# A nanobody against a Methylosinus plasmid stabilization protein

The target is a plasmid stabilization protein from Methylosinus.

Target sequence: MARLVVTKLAEADLAGILAGVASEAGVGTAEKYCARFESFFDRLSVYPESYPTRPSLGSHIRVGVVFPYLVIYRHDAAEDMIGVLRILHGRRDITRDLLRA

Starting nanobody, numbered sequentially along the chain: QVQLQESGGGLVQAGGSLRLSCAVSGSGVNIYMLGWYRQAPGKQREFVASISRYGVPFYRDSVKGRFTISRDNAKNTVYLQMNSLKPEDTAVYYCNAKTTGGGLGGPPREYWGQGTQVTVSS

The predicted pose of the binder on its target:
């Protein structure tokens, strides 16, 4: 299993998403999203390359989905590591500038 | 297998404060949500507060502004600071942990502590 790290920027993304969901749809719905993201991270640790690369965003960058959100991550196969870089709503234009810490 | 051990309950006068603690033990599981529920005699167990593994807190409306949930990941402990306590806060308070089913799609699970009594006298 790959070692998965969520960056500070991605943690802030997730915190904002969950707070917004709790405000708009209630705590129960926010808890369901927490479970979905954690299940996604668990599966990603087992299958790090299950999502296609997106070279326009950078070397080894991949984009997974927890609808309606995109999970932008890097897999370093040599170190068997996953870095979750950003978690963004799928309606956003994703650029290299959004991935900078 | 997750084990939860609450402490910090007791008798307090209205307007007072208590701090509940819940020590969490267990290995090989990802706890995505830690929280507190309460049950008064003759009532259903109700949500009080929860906190995600990334520190995002959620509160029942009636306790927001009076109660603060926090966690210490190094000690694997969740806390509930209860200020401005009212007689209607009297209940048994239960610690709760929610886990995922893992990367291969097992069922999610909930774990409960034994409960700690909080009694708020007028």
């Amino acid at each position: 299993m790959a070692r998965l790290v969520v960056t500070k920027l991605a943690e802030a993304d997730l915190a904002g998403i969950l707070a917004g969901v709790a405000s708009e749809a209630g705590v129960g719905t926010a808890e369901k999203y927490c479970a979905r993201f954690e299940s996604f991270f668990d599966r990603l640790s087992v299958y790090p390359e299950s999502y296609p690369t997106r070279p326009s965003l950078g070397s080894h960058i991949r984009v997974g989905v927890v609808f309606p959100y995109l999970v932008i991550y890097r897999h370093d196969a040599a170190e068997d590591m996953i870095g979750v870089l950003r978690i963004l709503h799928g309606r956003r234009d994703i650029t290299r500038d959004l991935l900078r810490a | 297998q997750v084990q939860l051990q609450e402490s910090g309950g007791g008798l307090v006068q209205a307007g007072g404060s208590l701090r509940l603690s819940c020590a969490v033990s267990g290995s090989g599981v990802n706890i995505y949500m830690l929280g507190w529920y309460r049950q008064a005699p003759g009532k259903q167990r109700e949500f009080v507060a929860s906190i995600s593994r990334y520190g995002v807190p959620f509160y029942r409306d009636s306790v927001k502004g009076r109660f603060t949930i926090s966690r210490d990941n190094a000690k694997n402990t969740v806390y509930l600071q209860m200020n401005s306590l009212k007689p209607e806060d009297t209940a048994v308070y239960y610690c709760n942990a929610k886990t995922t089913g893992g990367g291969l799609g097992g069922p999610p699970r909930e774990y409960w502590g034994q409960g700690t009594q909080v009694t708020v006298s007028s």

All structures and outcomes here are model predictions, and none has been checked by experiment.

## The CDR2 and CDR3 loops

Round 1 mutates the nanobody's tyrosine 54 to proline in CDR2. The tyrosine rests against target Val6, Glu11 and Leu14 and hydrogen-bonds to Glu38. The calculation favors the mutation, and this design becomes the reference, the running best on which later rounds build. Pro54 touches only target Leu14, so the contacts do not explain the gain. Proline restricts the backbone and may steady the loop.

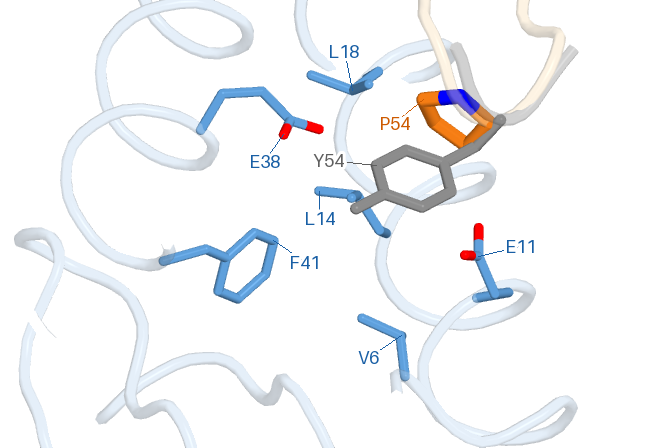
Tyrosine 54 to proline near target Val6, Glu11, Leu14 and Glu38, with the old side chain gray, the new one orange and target residues blue. The close-ups each come from a single predicted structure, whose polar contacts are dashed; only those that persist from model to model count as bonds in the text.

Round 2 changes glycine 103 to glutamate in CDR3, where the glycine only grazes target Asp42, Arg43, Val46 and Tyr47. This design ranks far lower than the reference. Glu103 reaches target Met1, but the nanobody's Leu104 leaves target Val46 and its Phe58 leaves target Cys34. The loop may depend on glycine's flexibility, and a negative charge near target Asp42 could add to the cost.

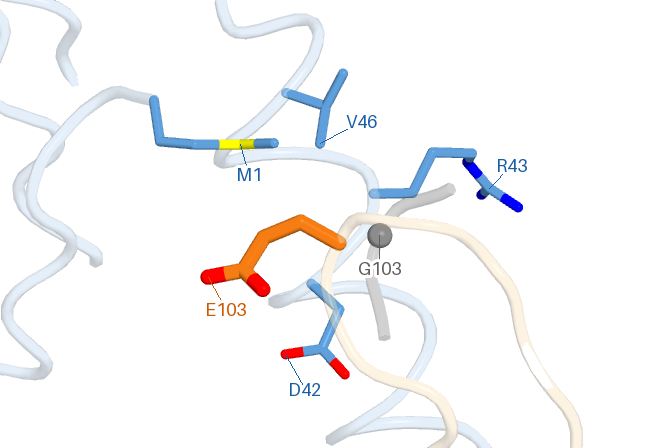
Glycine 103 to glutamate, with target Met1, Asp42, Arg43 and Val46.

## Position 32 in CDR1 and position 104 in CDR3

In round 3, the mutation is tyrosine 32 to methionine. The tyrosine lies across Cys34, Ala35 and Glu38 on a target helix. Methionine is strongly disfavored. It keeps target Ala35 and Glu38 but misses Cys34, while the nanobody's Asn30 loses its hydrogen bond to target Glu38 and Phe58 slips off target Ala22. A flexible chain probably supports this arrangement less well than a flat ring.

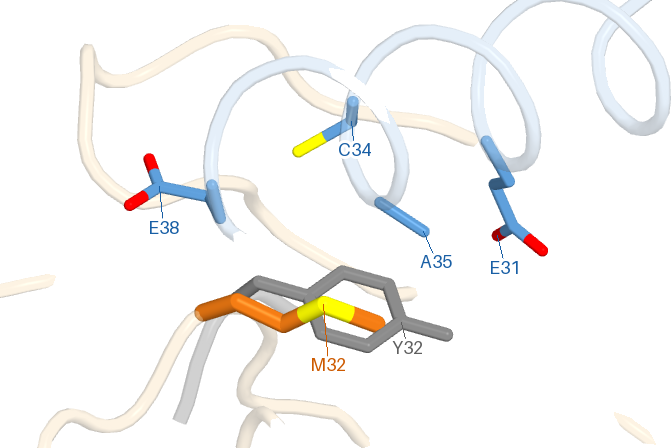
Tyrosine 32 to methionine, with target Cys34, Ala35 and Glu38.

Round 4 takes the same ring off the helix, changing tyrosine 32 to valine. The result ranks far lower. Val32 reaches only target Glu38, and the nanobody's Asn30 again loses its bond to that residue. Pro54 and Phe58 also part from target Leu14 and Cys34, respectively. Valine seems too short for the patch, with effects that spread into CDR2.

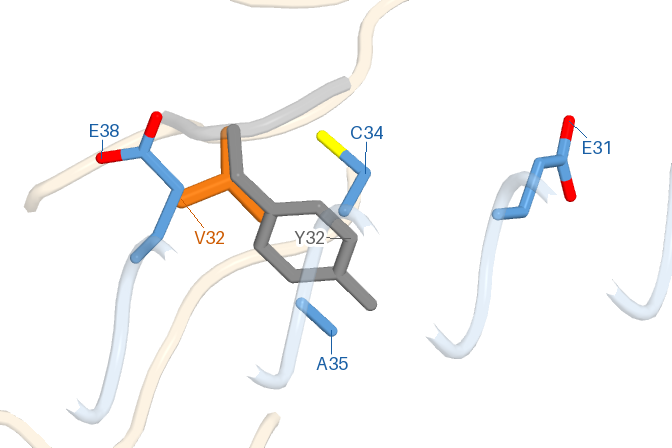
Tyrosine 32 to valine, beside target Cys34, Ala35 and Glu38.

Round 5 turns to CDR3 with leucine 104 to glycine, removing a side chain that sits against target Val46. The calculation strongly disfavors it. Gly104 makes no lasting contact with the target. The likely cost is the hydrophobic pairing of leucine with valine, which shields both from water and may pin down this glycine-rich loop.

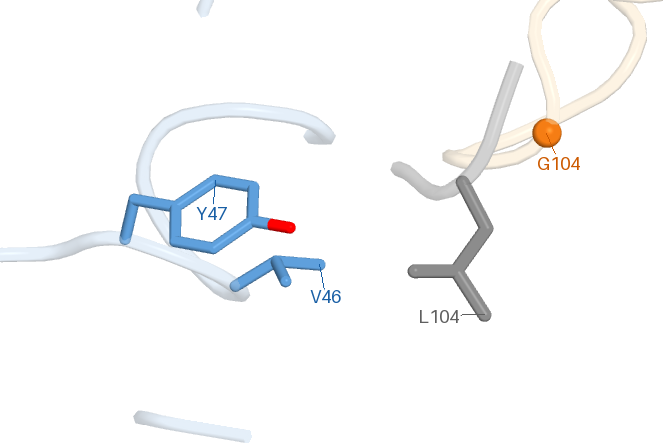
Leucine 104 to glycine, with target Val46 and Tyr47.

Round 6 mutates tyrosine 32 to leucine, putting a branched hydrocarbon where the ring meets target Cys34, Ala35 and Glu38. It ranks far below the reference. The model cannot place this nanobody on the target with confidence, so no new contacts can be trusted. Hydrophobic character alone appears insufficient here.

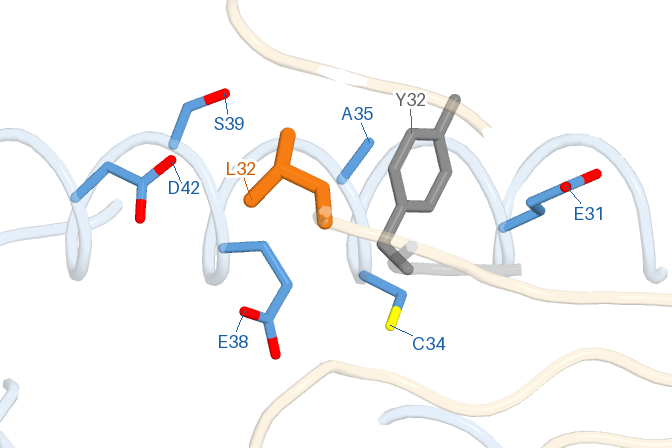
Tyrosine 32 to leucine, with target Cys34, Ala35, Glu38 and Asp42.

For round 7, the ring on that same patch gives way to a positive charge: tyrosine 32 to lysine. This is heavily disfavored, and again no reliable arrangement of the complex emerges. Lysine could in principle pair with target Glu38, but a nearby opposite charge does not seem to replace the ring's packing.

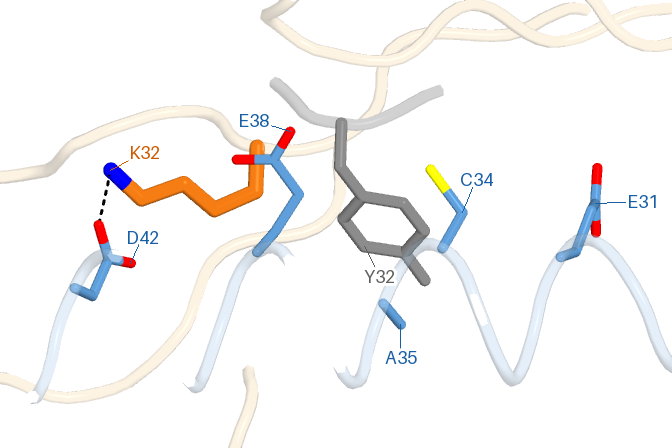
Tyrosine 32 to lysine, near target Glu31, Cys34, Glu38 and Asp42.

## Along the target surface from Ala22 to Val46

Round 8 changes serine 50 to histidine in CDR2. The serine hydrogen-bonds to target Glu31. The mutant ranks lower. His50 makes a hydrogen bond to the same partner, so the contacts offer no clear explanation. The larger ring may simply be harder to accommodate.

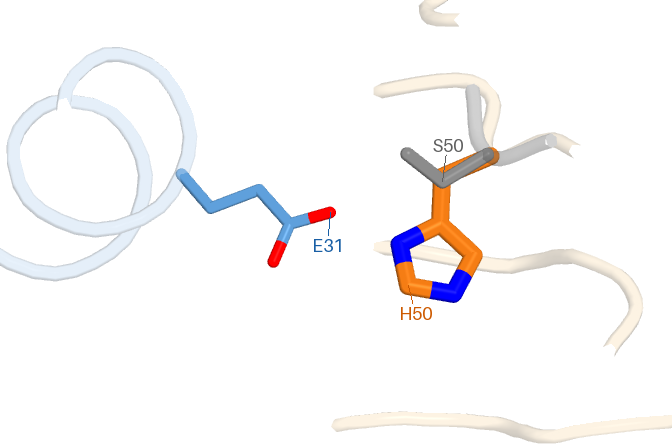
Serine 50 to histidine, with target Glu31.

Round 9 adds a hydroxyl in CDR2, mutating phenylalanine 58 to tyrosine. The phenylalanine covers target Ala22, Val27, Ala30 and Cys34. The calculation disfavors the change. Tyr58 keeps the rest of this patch but loses Cys34. These side chains offer a hydroxyl little to bond with, and the ring may shift to make room for it.

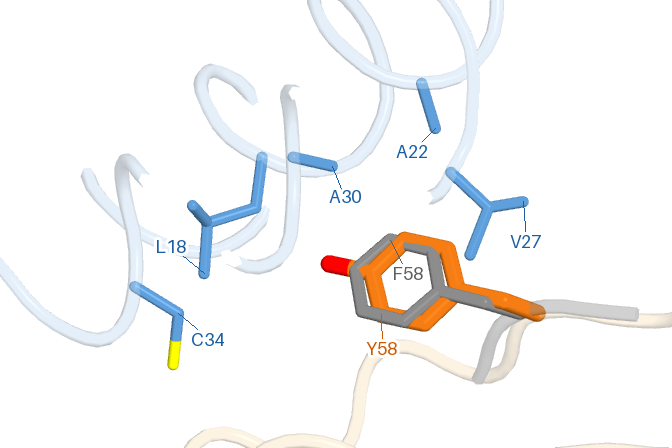
Phenylalanine 58 to tyrosine, with target Ala22, Val27, Ala30 and Cys34.

Round 10 revisits the light contact with target Asp42, Arg43, Val46 and Tyr47, changing glycine 103 to histidine. The design ranks below the reference. His103 touches target Met1 and Val46, while the nanobody's Leu104 loses its own hold on Val46. Histidine appears to displace a better-suited hydrophobic partner.

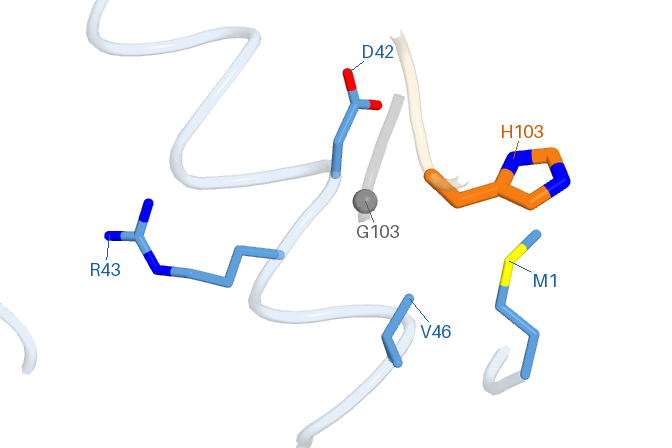
Glycine 103 to histidine, with target Met1, Asp42, Arg43 and Val46.

In round 11, the mutation is threonine 100 to histidine in CDR3. The threonine leans on target Glu38 and hydrogen-bonds to Asp42. Histidine ranks far lower. It touches both target residues but forms no hydrogen bond to Asp42, and the nanobody's Asn30 loses its bond to Glu38. A compact hydroxyl probably meets a geometric requirement that the ring cannot.

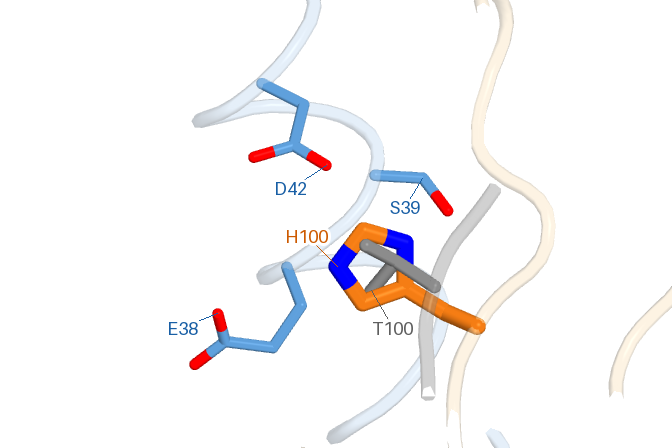
Threonine 100 to histidine, with target Glu38, Ser39 and Asp42.

Round 12 mutates tyrosine 32 to glycine, leaving no side chain over target Cys34, Ala35 and Glu38. The calculation strongly disfavors this. Gly32 merely brushes target Glu38, and the nanobody's Asn30 loses its bond there. Arg53 moves its salt bridge from target Glu38 to Asp42 and gains a backbone hydrogen bond with Glu38, while Phe58 picks up target Glu31. These new contacts apparently cannot compensate for the missing ring.

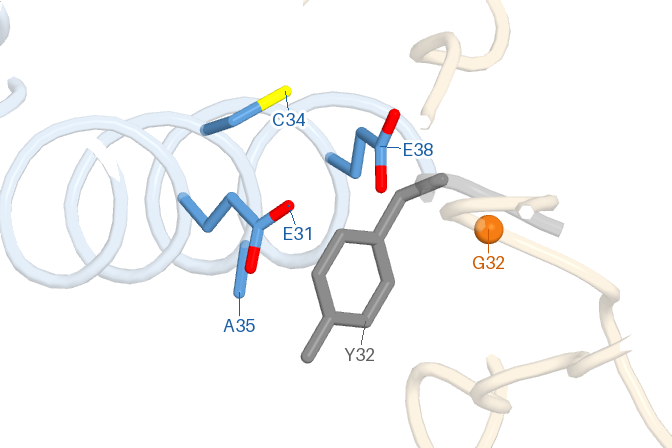
Tyrosine 32 to glycine, with target Glu31, Cys34, Ala35 and Glu38.

Round 13 changes arginine 53 to valine in CDR2. The arginine lies against target Glu38 and forms a salt bridge with it. Valine ranks lower. It still touches Glu38, but the salt bridge is gone, as is the bond from the nanobody's Asn30 to that glutamate. This acidic surface likely prefers a positively charged partner.

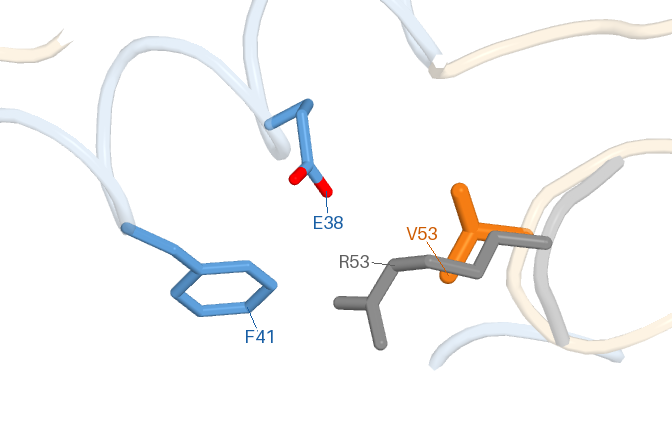
Arginine 53 to valine, with target Glu38 and Phe41.

Round 14 returns to the ring on target Ala22, Val27, Ala30 and Cys34 with phenylalanine 58 to leucine. The mutation is strongly disfavored. Leu58 retains only target Val27 and Ala30, and the nanobody's Asn30 loses its bond to target Glu38. Leucine has suitable chemistry but seems too small to span the patch.

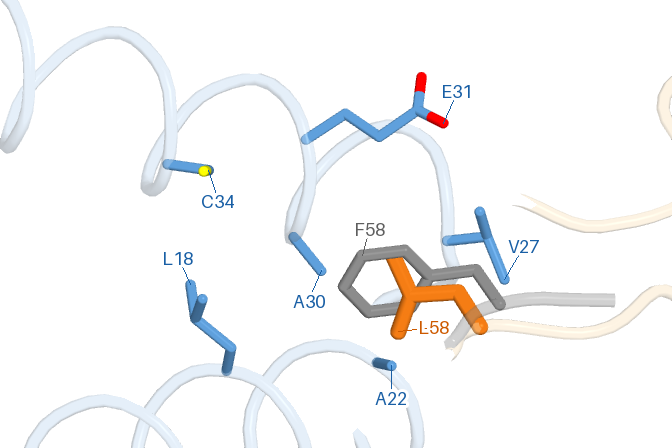
Phenylalanine 58 to leucine, with target Ala22, Val27, Ala30 and Cys34.

Round 15 mutates glycine 103 to proline, at the spot that skims target Asp42, Arg43, Val46 and Tyr47. Here the calculation disfavors proline. Pro103 meets target Met1, and the nanobody's Leu104 comes away from target Val46. Glutamate, histidine and proline all break that contact despite their different chemistry, which suggests that glycine lets the loop position its neighbor.

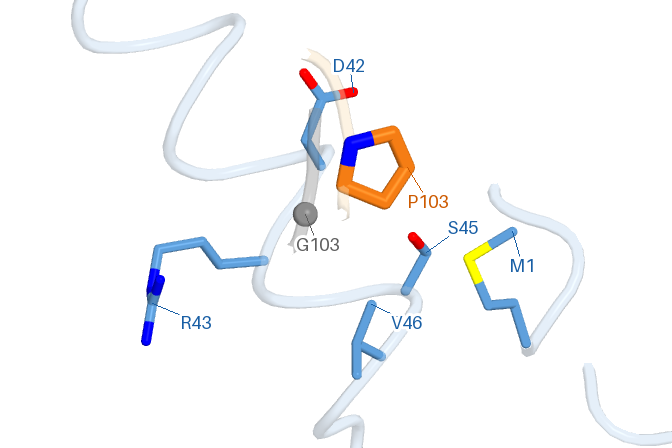
Glycine 103 to proline, with target Met1, Asp42, Arg43 and Val46.

In round 16, one small polar residue replaces another beside target Glu38 and Asp42: threonine 100 to asparagine. The design ranks far lower. Asn100 has only faint contact with target Ala35, Glu38, Ser39 and Asp42, and the hydrogen bond to Asp42 disappears. As with histidine, being able to donate a bond seems to matter little unless the donor sits in the right place.

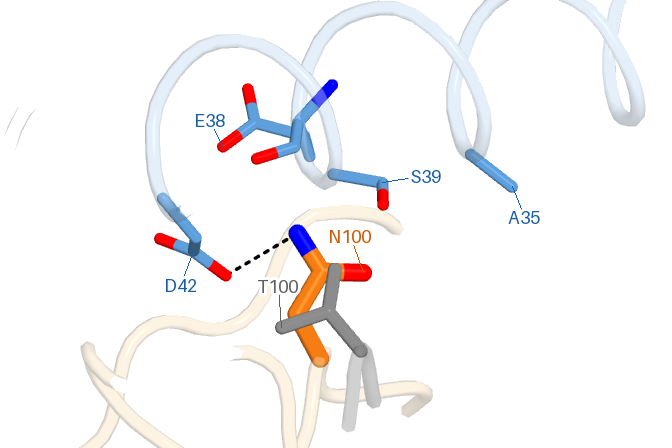
Threonine 100 to asparagine, with target Ala35, Glu38, Ser39 and Asp42.

## Around target Leu18, Glu31 and Cys34

Round 17 changes methionine 33 to leucine in CDR1, where the methionine contacts target Glu31 and Cys34. Leucine ranks higher and is carried into the new reference alongside Pro54. Leu33 keeps the same partners, and the nanobody's Phe58 now also touches target Glu31. With so little change in contacts the reason is uncertain, but a less flexible side chain may fit more snugly.

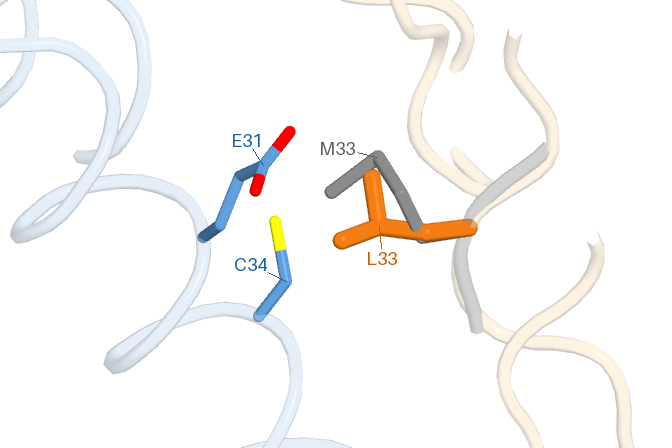
Methionine 33 to leucine, with target Glu31 and Cys34.

Round 18 mutates serine 52 to tryptophan in CDR2. The serine scarcely reaches target Leu18 and Cys34. The calculation favors tryptophan, which joins the reference. Trp52 nestles against target Leu14, Leu18, Cys34, Phe37 and Phe41 and hydrogen-bonds to Glu38. It probably fills a hydrophobic hollow between the helices that serine left open, while its ring NH suits the acidic rim.

The neighboring nanobody residues adjust. Arg53 stops packing against target Glu38 but keeps that salt bridge, and it gains packing and a salt bridge with target Glu11. Phe58 reaches target Leu18, while Leu33 and Pro54 give up target Cys34 and Leu14, both of which the tryptophan now touches.

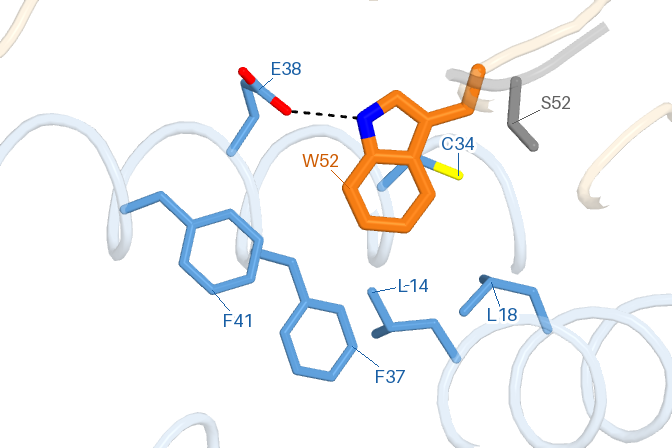
Serine 52 to tryptophan, with target Leu14, Leu18, Cys34, Phe37, Glu38 and Phe41.

Round 19 changes phenylalanine 58 to threonine. By now the ring spans target Leu18, Ala22, Val27, Ala30, Glu31 and Cys34. The mutant ranks far lower. Thr58 keeps only target Val27, the nanobody's Trp52 loses target Phe41, and Asn30 loses its bond to target Glu38. Trp52 does gain packing on Glu38, and the nanobody's Lys98 forms a salt bridge with target Glu31, but these seem poor compensation for uncovering a broad hydrophobic patch.

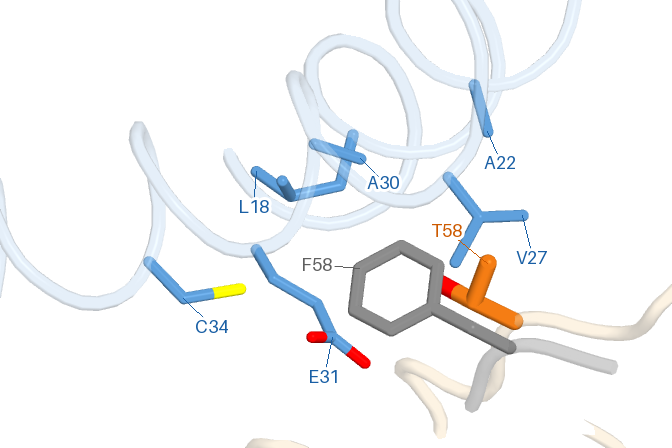
Phenylalanine 58 to threonine, with target Leu18, Ala22, Val27, Ala30, Glu31 and Cys34.

## What the target wants from a binder

The best design overall is the round 18 reference, combining tyrosine 54 to proline, methionine 33 to leucine and serine 52 to tryptophan. It ranks far higher than the starting nanobody, and its interface is predicted with confidence.

Final sequence: QVQLQESGGGLVQAGGSLRLSCAVSGSGVNIYLLGWYRQAPGKQREFVASIWRPGVPFYRDSVKGRFTISRDNAKNTVYLQMNSLKPEDTAVYYCNAKTTGGGLGGPPREYWGQGTQVTVSS

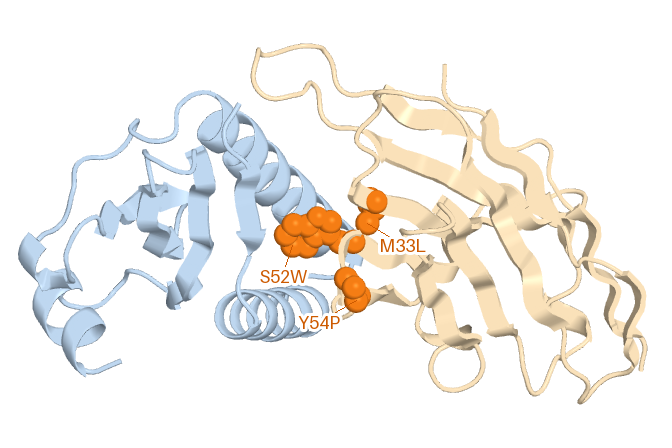
The whole final complex, with the target pale blue, the nanobody pale orange and the side chains that differ from the start as orange spheres.

The predictions favor aromatic side chains at the heart of the interface. The nanobody's Trp52 sits among target Leu14, Leu18, Phe37 and Phe41, Phe58 covers the patch around target Ala22, Val27 and Ala30, and Tyr32 lies over target Cys34, Ala35 and Glu38. Leucine is preferred to methionine at nanobody position 33, and proline to tyrosine at 54. The nanobody's Phe47 and Val56 add hydrophobic contacts but were never varied.

For the target's acidic residues, the calculation favors well-placed donors and positive charge: the nanobody's Ser50 for Glu31, Thr100 for Asp42, and Arg53 for Glu11 and Glu38. Its Asn30, also never varied, bonds to target Glu38 and Asp42, and many lower-ranked designs lose the Glu38 bond. In CDR3, the preferred pairing is a flexible Gly103 next to a hydrophobic Leu104 that rests on target Val46.

On these predictions, the changes to avoid in the nanobody are removing the ring at 32 or 58, adding a hydroxyl at 58, enlarging the small residues at 50, 100 or 103, and giving up the charge at 53 or the side chain at 104.